The target was a histidine-containing phosphotransfer (HPt) domain-containing protein from Sphingomonas.

Target sequence: MRNETGLQFRLAQAKEACIERMQGTADWLIATDPSDRDALRQCGHRLVGTLGSFGFGDAARMASALERACDAEPEQVRLAALTLAETLRTLPR

Starting nanobody, numbered sequentially: QVQLVESGGGPVEAGGSLRLSCAASGRTAGRSNFAWFRQAPGKEREFLSVLFRSLRPASIADSVKGRFTMSRDPAKITVYLQMNGLKPEDTAVYYCAAIPFGVPLYGLSPDEGYDWGQGTQVTVSS

Backbone model:
């Protein structure tokens, strides 16, 4: 079993890698047509778990909001996706 | 909490232009997204535009796209709504809203988590 110092270092590396992956996800969200509802819903669903596990509670809430918005009008879907993208781009490091 | 003060409203002839301003202050103003809404008499508050802190350009509602634009002063926390080609149906109270980090944008409806200004009246005569 690793000591707490070694575990904390590995968790910080994983968190930073997550933040870097989220930048690509933000770009995808910005570019994705709001009519791609299934893809956007799946993105929101997947990100809720990932973001929550790294302590990004506000971002997880935005991902949940996108998942719920995907049955709404395209303008609302696009706004939810952009809100999530903005949040992903401003994750605390 | 963000404090918001709208200005620039008033009477205008149809076809005319107005520029609304919203001065923001408070501890979290620099981390907020900003939106414009309007409310005509007897109607629900209508989303017009949002300017995200880092994303560009602003998102504009289809009903006013091509006539309204939203911008921000790069030197201070002031956002603007430029309204061109005004019509009598644009008559409403216009509201600025600050959307704190972590508060969802529900798009077309006001949200309880927003900080709101007092509103500024725009009256478009035919």

All structures and binding outcomes here came from computation, not experiment.

## Mutant 1: Y106→K, G107→V

In the binder's CDR3, Y106 made a backbone hydrogen bond to target Q76, and G107 grazed target L79. The mutant ranked better than the starting design and became the baseline. V107 packed against target E75, Q76 and L79, and backbone bonds to Q76 now came from binder residues 105 and 107. Valine probably covered surface that glycine left open, although neither mutation was tested alone.

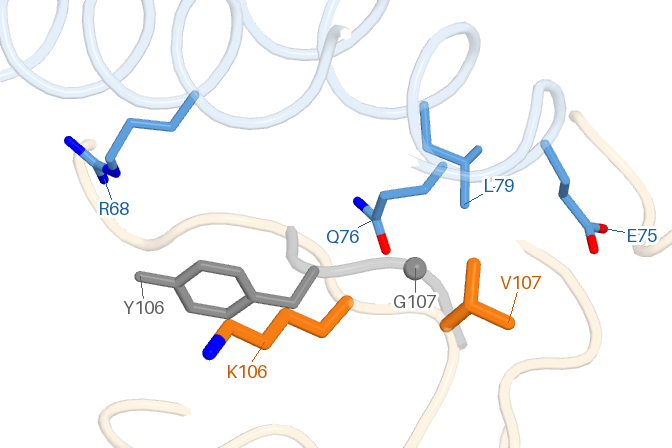
Y106→K and G107→V (old side chains gray, new orange) near target E75, Q76 and L79 (blue). Each close-up shows one of several predicted models, with close polar atoms joined by dashes; the text counts only contacts that most of the models share.

## Mutant 2: F101→Y, G102→D

CDR3 residue F101 rested against target D58, while G102 brushed target D58, R61 and M62. Predicted affinity decreased sharply, and the baseline stood. No reliable pose emerged, but the new aspartate may have been repelled by D58.

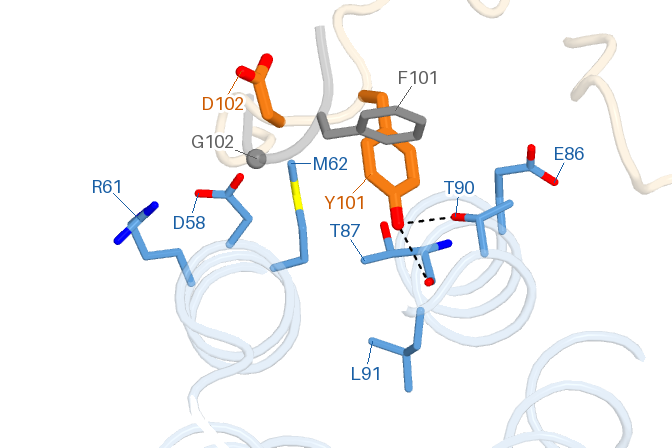
F101→Y and G102→D near target D58, R61 and M62.

## Mutant 3: F52→W, G102→Y

F52 in CDR2 lay against target L82, T83 and E86, whereas G102 made only glancing contacts. The mutant ranked about the same and was not kept. W52 retained those partners, suggesting room for a larger aromatic ring. Y102 only grazed target D58, and binder F101 and L105 lost contacts.

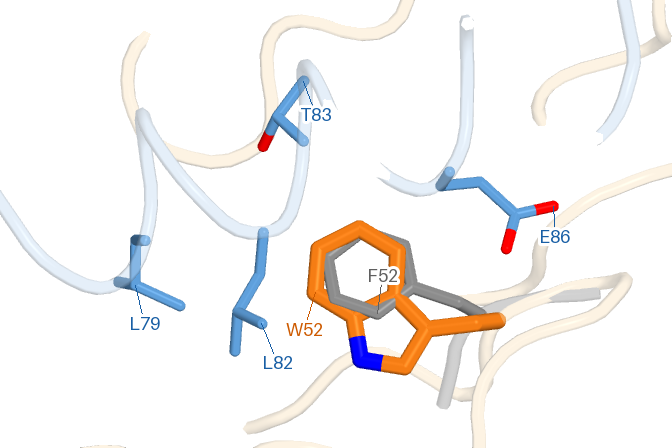
F52→W near target L82, T83 and E86.

## Mutant 4: S54→N, L55→R

Both CDR2 residues made backbone hydrogen bonds to target E86. S54 also bonded to it through its side chain, and L55 packed against target E86 and R89. The pair was predicted to weaken binding greatly and was dropped. The pose was uncertain; asparagine may have disturbed the bonding, or arginine may have been repelled by R89.

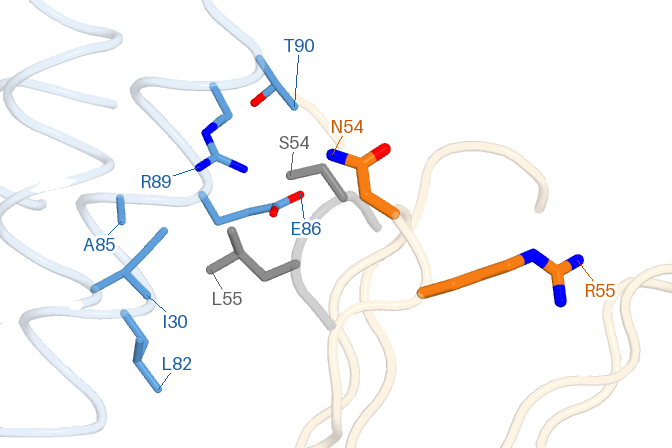
S54→N and L55→R, overlaid on the baseline pose, near target E86 and R89.

## Mutant 5: F52→Y, F101→M

F52 contacted target L82, T83 and E86, and F101 contacted target D58. This mutant was a far poorer predicted binder, so both phenylalanines stayed. It could not be placed with confidence. Burying a tyrosine hydroxyl may have been costly, but methionine could also have contributed.

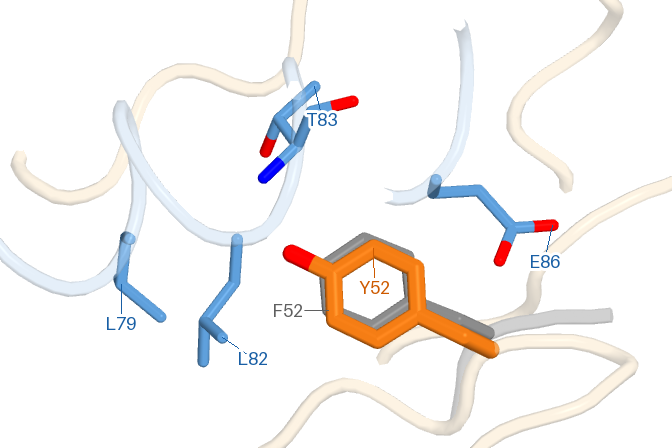
F52→Y, overlaid on the baseline pose, near target L82, T83 and E86.

## Mutant 6: L55→K, S59→Y

In CDR2, L55 engaged target E86 and R89, while S59 skimmed target R78, L79 and L82. Predicted affinity was essentially unchanged, as was the baseline. K55 had no stable contact, but Y59 packed against R78, L79 and L82, possibly offsetting that loss. Binder R56 reached target I30 while approaching the like-charged R89.

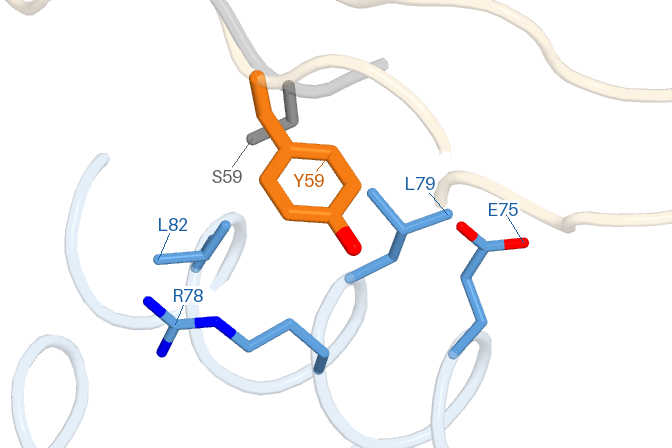
S59→Y near target R78, L79 and L82.

## Mutant 7: S54→D, V103→Y

S54 hydrogen-bonded to target E86, and V103 in CDR3 lightly touched target M62. The mutant ranked far worse and was discarded. No dependable pose was found. Replacing a hydroxyl donor with a negative charge beside E86 was a plausible cause, though the bulky tyrosine could not be excluded.

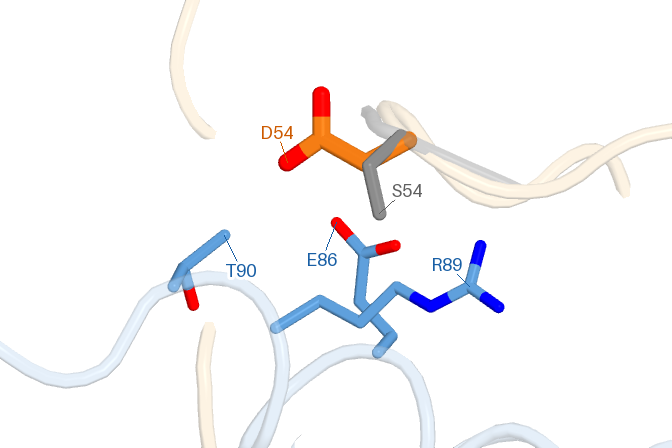
S54→D near target E86, R89 and T90.

## Mutant 8: F52→I

The F52 ring covered target L82, T83 and E86. This mutation alone greatly decreased predicted affinity and was not retained. The binding pose became uncertain. Because isoleucine is also hydrophobic, the site seemed to need a broad, flat ring.

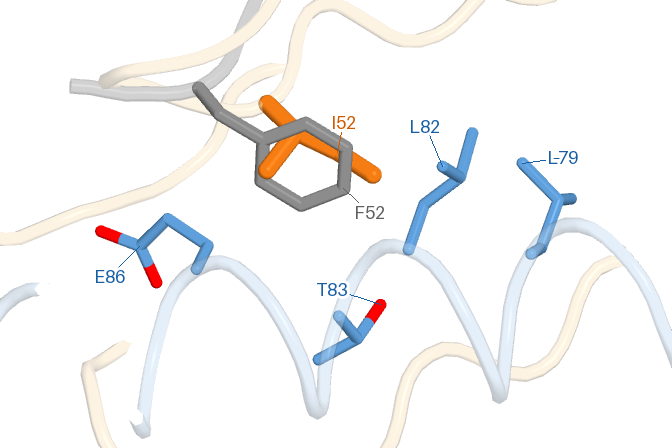
F52→I, overlaid on the baseline pose, near target L82, T83 and E86.

## Mutant 9: L105→I

In CDR3, L105 packed against target L79 and made a backbone hydrogen bond to target Q76. The mutant was predicted to bind better and became the baseline. I105 kept the bond but lost the packing, while binder L55 gained contact with target A85. These contacts did not clearly explain the improvement.

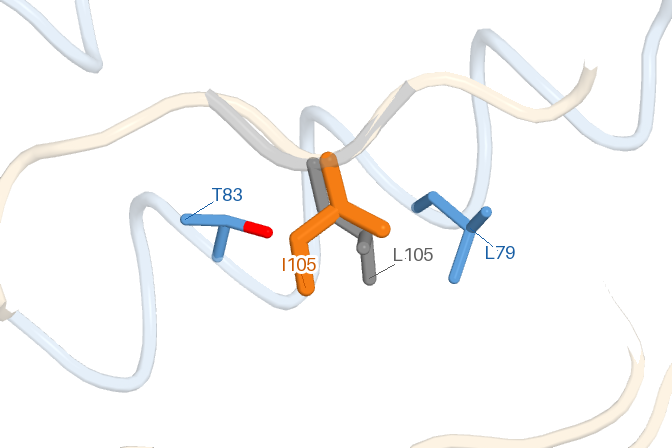
L105→I near target L79 and T83.

## Mutant 10: R53→P, S54→T

Both CDR2 residues hydrogen-bonded to target E86, R53 through the backbone alone. Predicted affinity increased, and both mutations were carried forward. P53 packed against E86 instead, and T54 preserved serine's bonds while adding one to target R89. Binder L55 exchanged target A85 for I30 and L82. Proline may have stiffened the loop, while threonine combined a hydroxyl with extra packing.

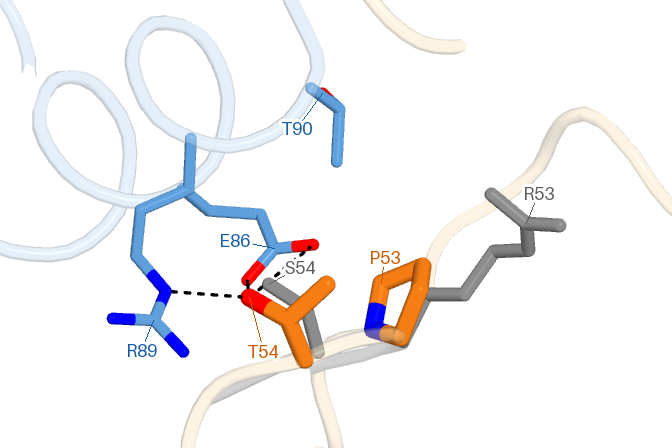
R53→P and S54→T near target E86, R89 and T90.

## Mutant 11: S32→H

S32 in CDR1 had no persistent contact with the target. The mutant ranked about level with the baseline and was set aside. Histidine found no partner either, suggesting that this position lay outside the interface.

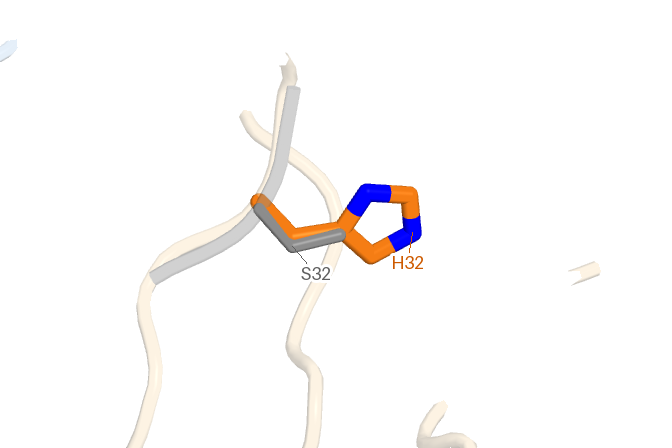
S32→H, with no target residue near enough to show.

## Mutant 12: S59→Y, V107→N

S59 grazed target L82, while V107 packed against target E75 and Q76. The mutant was predicted to bind worse and was not adopted. Y59 hydrogen-bonded to E75 and packed against it and target R78, L79 and L82. N107 held Q76 but lost E75. Losing valine's nonpolar packing may have outweighed the tyrosine's new contacts.

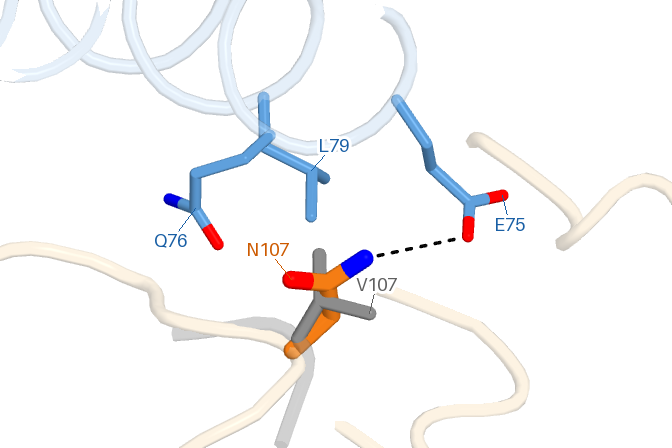
V107→N near target E75, Q76 and L79.

## Mutant 13: F34→M, P57→L, F101→P

F34 in CDR1 and P57 in CDR2 lacked stable target contacts, and F101 by now only brushed target D58. The combination was a better predicted binder and became the baseline. L57 packed against target L82, while M34 stayed out of contact and P101 remained peripheral. Binder T54 traded its bond to target R89 for packing, and binder L55 regained target A85. The hydrophobic leucine pairing was a plausible explanation, but was not tested separately.

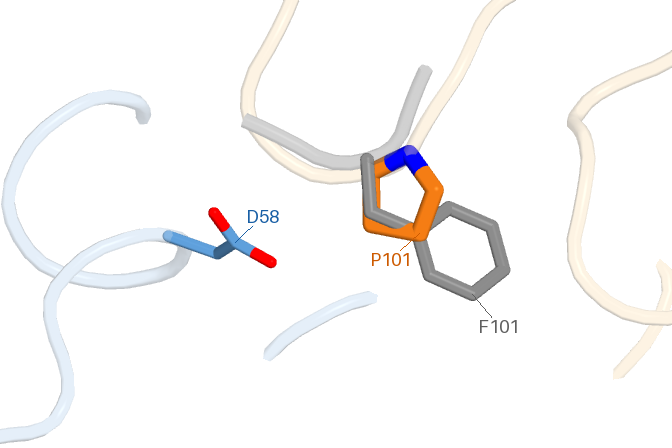
F101→P near target D58.

## Mutant 14: L55→N

L55 sat against target I30, A85 and E86, with a backbone bond to E86. The mutation was predicted to weaken binding greatly, so leucine stayed. N55 made no lasting contact and the pose shifted, separating binder F47 from target L79. Binder R56 formed a salt bridge with E86 but neared the positive target R89. A small polar amide apparently could not replace leucine's hydrophobic packing.

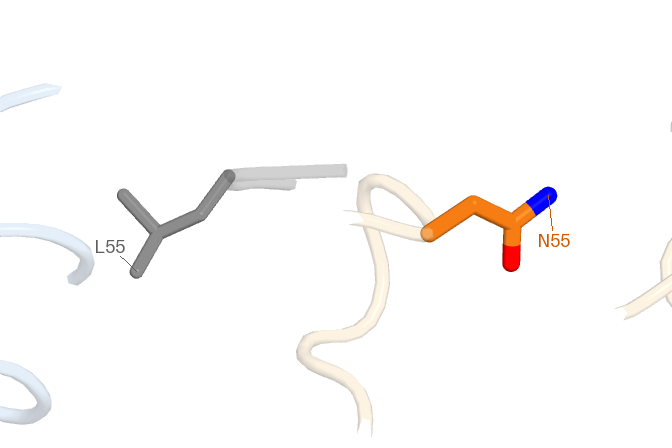
L55→N, with the old binder overlaid on the new pose and no target residue in range.

## Mutant 15: L55→H, P101→V, V107→A

L55 contacted target I30, A85 and E86, P101 grazed target D58, and V107 lay against target E75 and Q76. The mutant ranked far worse and was dropped. V101 packed against D58, but H55 disengaged and A107 kept only its backbone bond to Q76. Lost packing in both loops probably contributed.

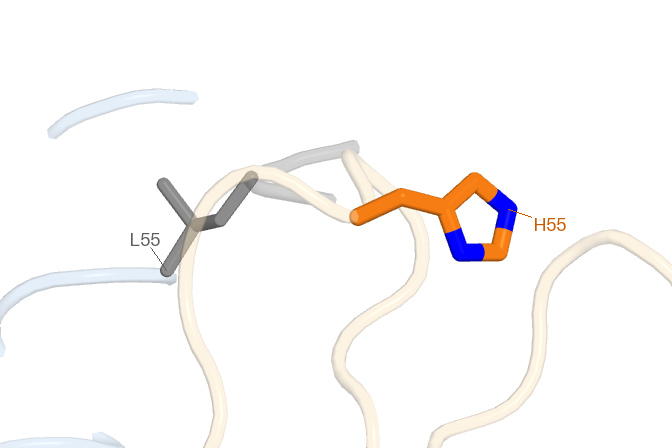
L55→H, with the old binder overlaid on the new pose and no target residue in range.

## Mutant 16: K106→T

K106 in CDR3 made only slight contact with target Q76. Predicted affinity held roughly steady, and lysine was retained. T106 touched Q76 just as lightly, suggesting that this side chain contributed little.

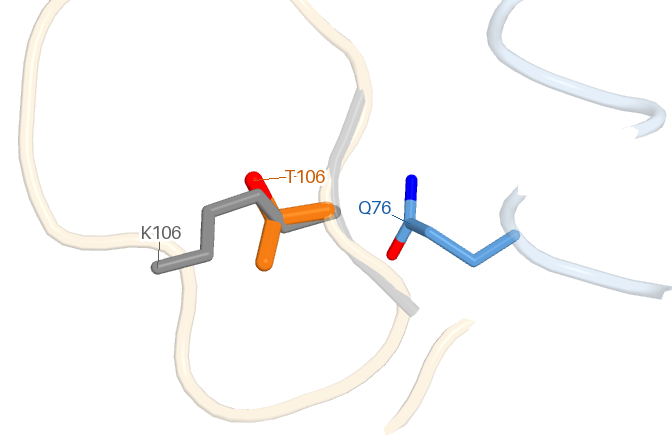
K106→T near target Q76.

## Mutant 17: T54→N, L55→Y, I105→H

T54 and L55 hydrogen-bonded to target E86 and packed around it, while I105 made a backbone bond to target Q76. Predicted affinity decreased steeply, leaving the baseline in place. Without a trustworthy pose the cause was unclear, though removing both the hydroxyl and the leucine may have disrupted the fit at E86.

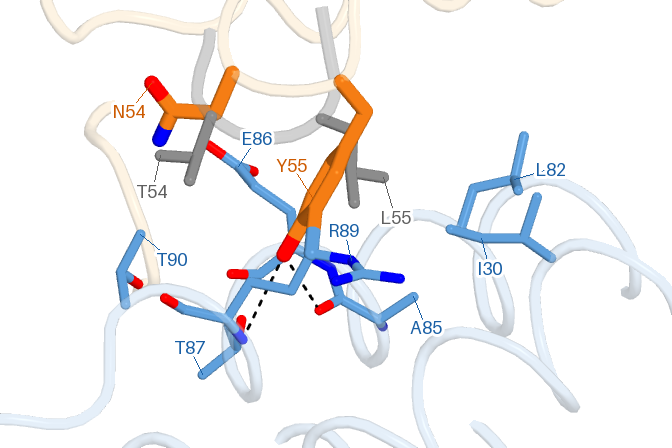
T54→N and L55→Y near target I30, A85, E86 and R89.

## Mutant 18: F52→K, S59→W

F52 packed against target L82, T83 and E86, and S59 skimmed target R78, L79 and L82. The mutant was predicted to bind far worse and was discarded. It had no well-defined pose. Flexible, charged lysine was probably a poor substitute for the ring, and tryptophan may have added crowding.

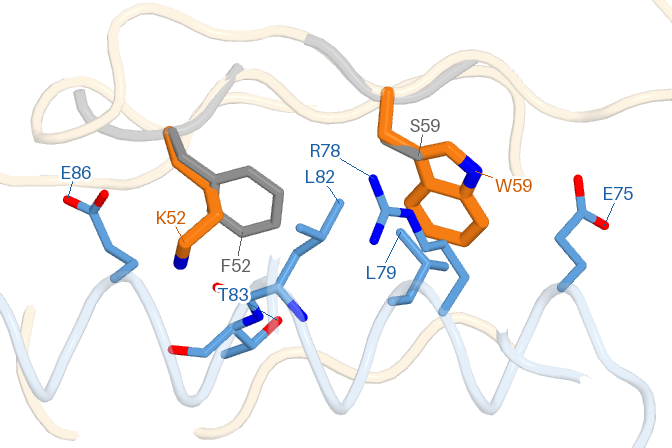
F52→K and S59→W, overlaid on the baseline pose, near target R78, L79, L82, T83 and E86.

## Final design and predicted preferences

Mutant 13 was the best design and ranked far better than the start. It carried F34→M, R53→P, S54→T, P57→L, F101→P, L105→I, Y106→K and G107→V, and its interface was predicted with confidence.

Final sequence: QVQLVESGGGPVEAGGSLRLSCAASGRTAGRSNMAWFRQAPGKEREFLSVLFPTLRLASIADSVKGRFTMSRDPAKITVYLQMNGLKPEDTAVYYCAAIPPGVPIKVLSPDEGYDWGQGTQVTVSS

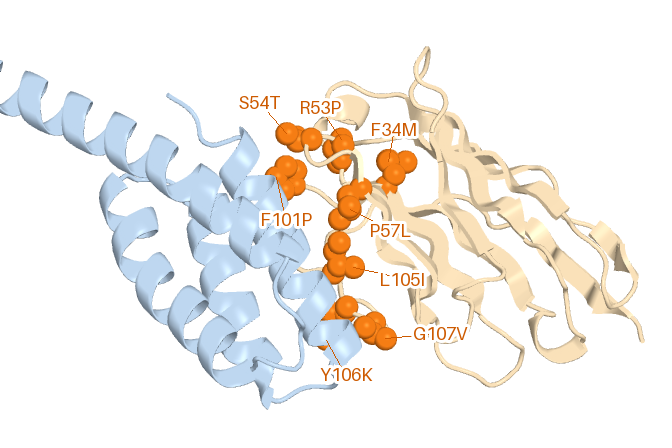
The final complex, with the target pale blue, the binder pale orange and mutated side chains as orange spheres.

The predictions favored a CDR2 fitted closely to the target helix around L82 and E86. This meant phenylalanine at binder position 52 (tryptophan appeared tolerated), a small hydroxyl side chain at 54 to bond with E86, and leucine at 55 against target I30 and A85. Binder P53 and L57 were favored within combinations.

In CDR3, the predictions favored I105 and V107, both making backbone bonds to target Q76, with valine adding packing. Binder P104 against target M62 and A65, and framework F47 and D62 against target L79 and E75 respectively, completed the interface but were never varied.

The clearest mutations to avoid were F52→I and L55→N, each strongly disfavored alone. Combinations placing asparagine or aspartate at 54, tyrosine or lysine at 52, aspartate at 102, or asparagine or alanine at 107 also ranked worse. Replacing L55 was tolerated only in the mutant that paired lysine there with new packing from Y59.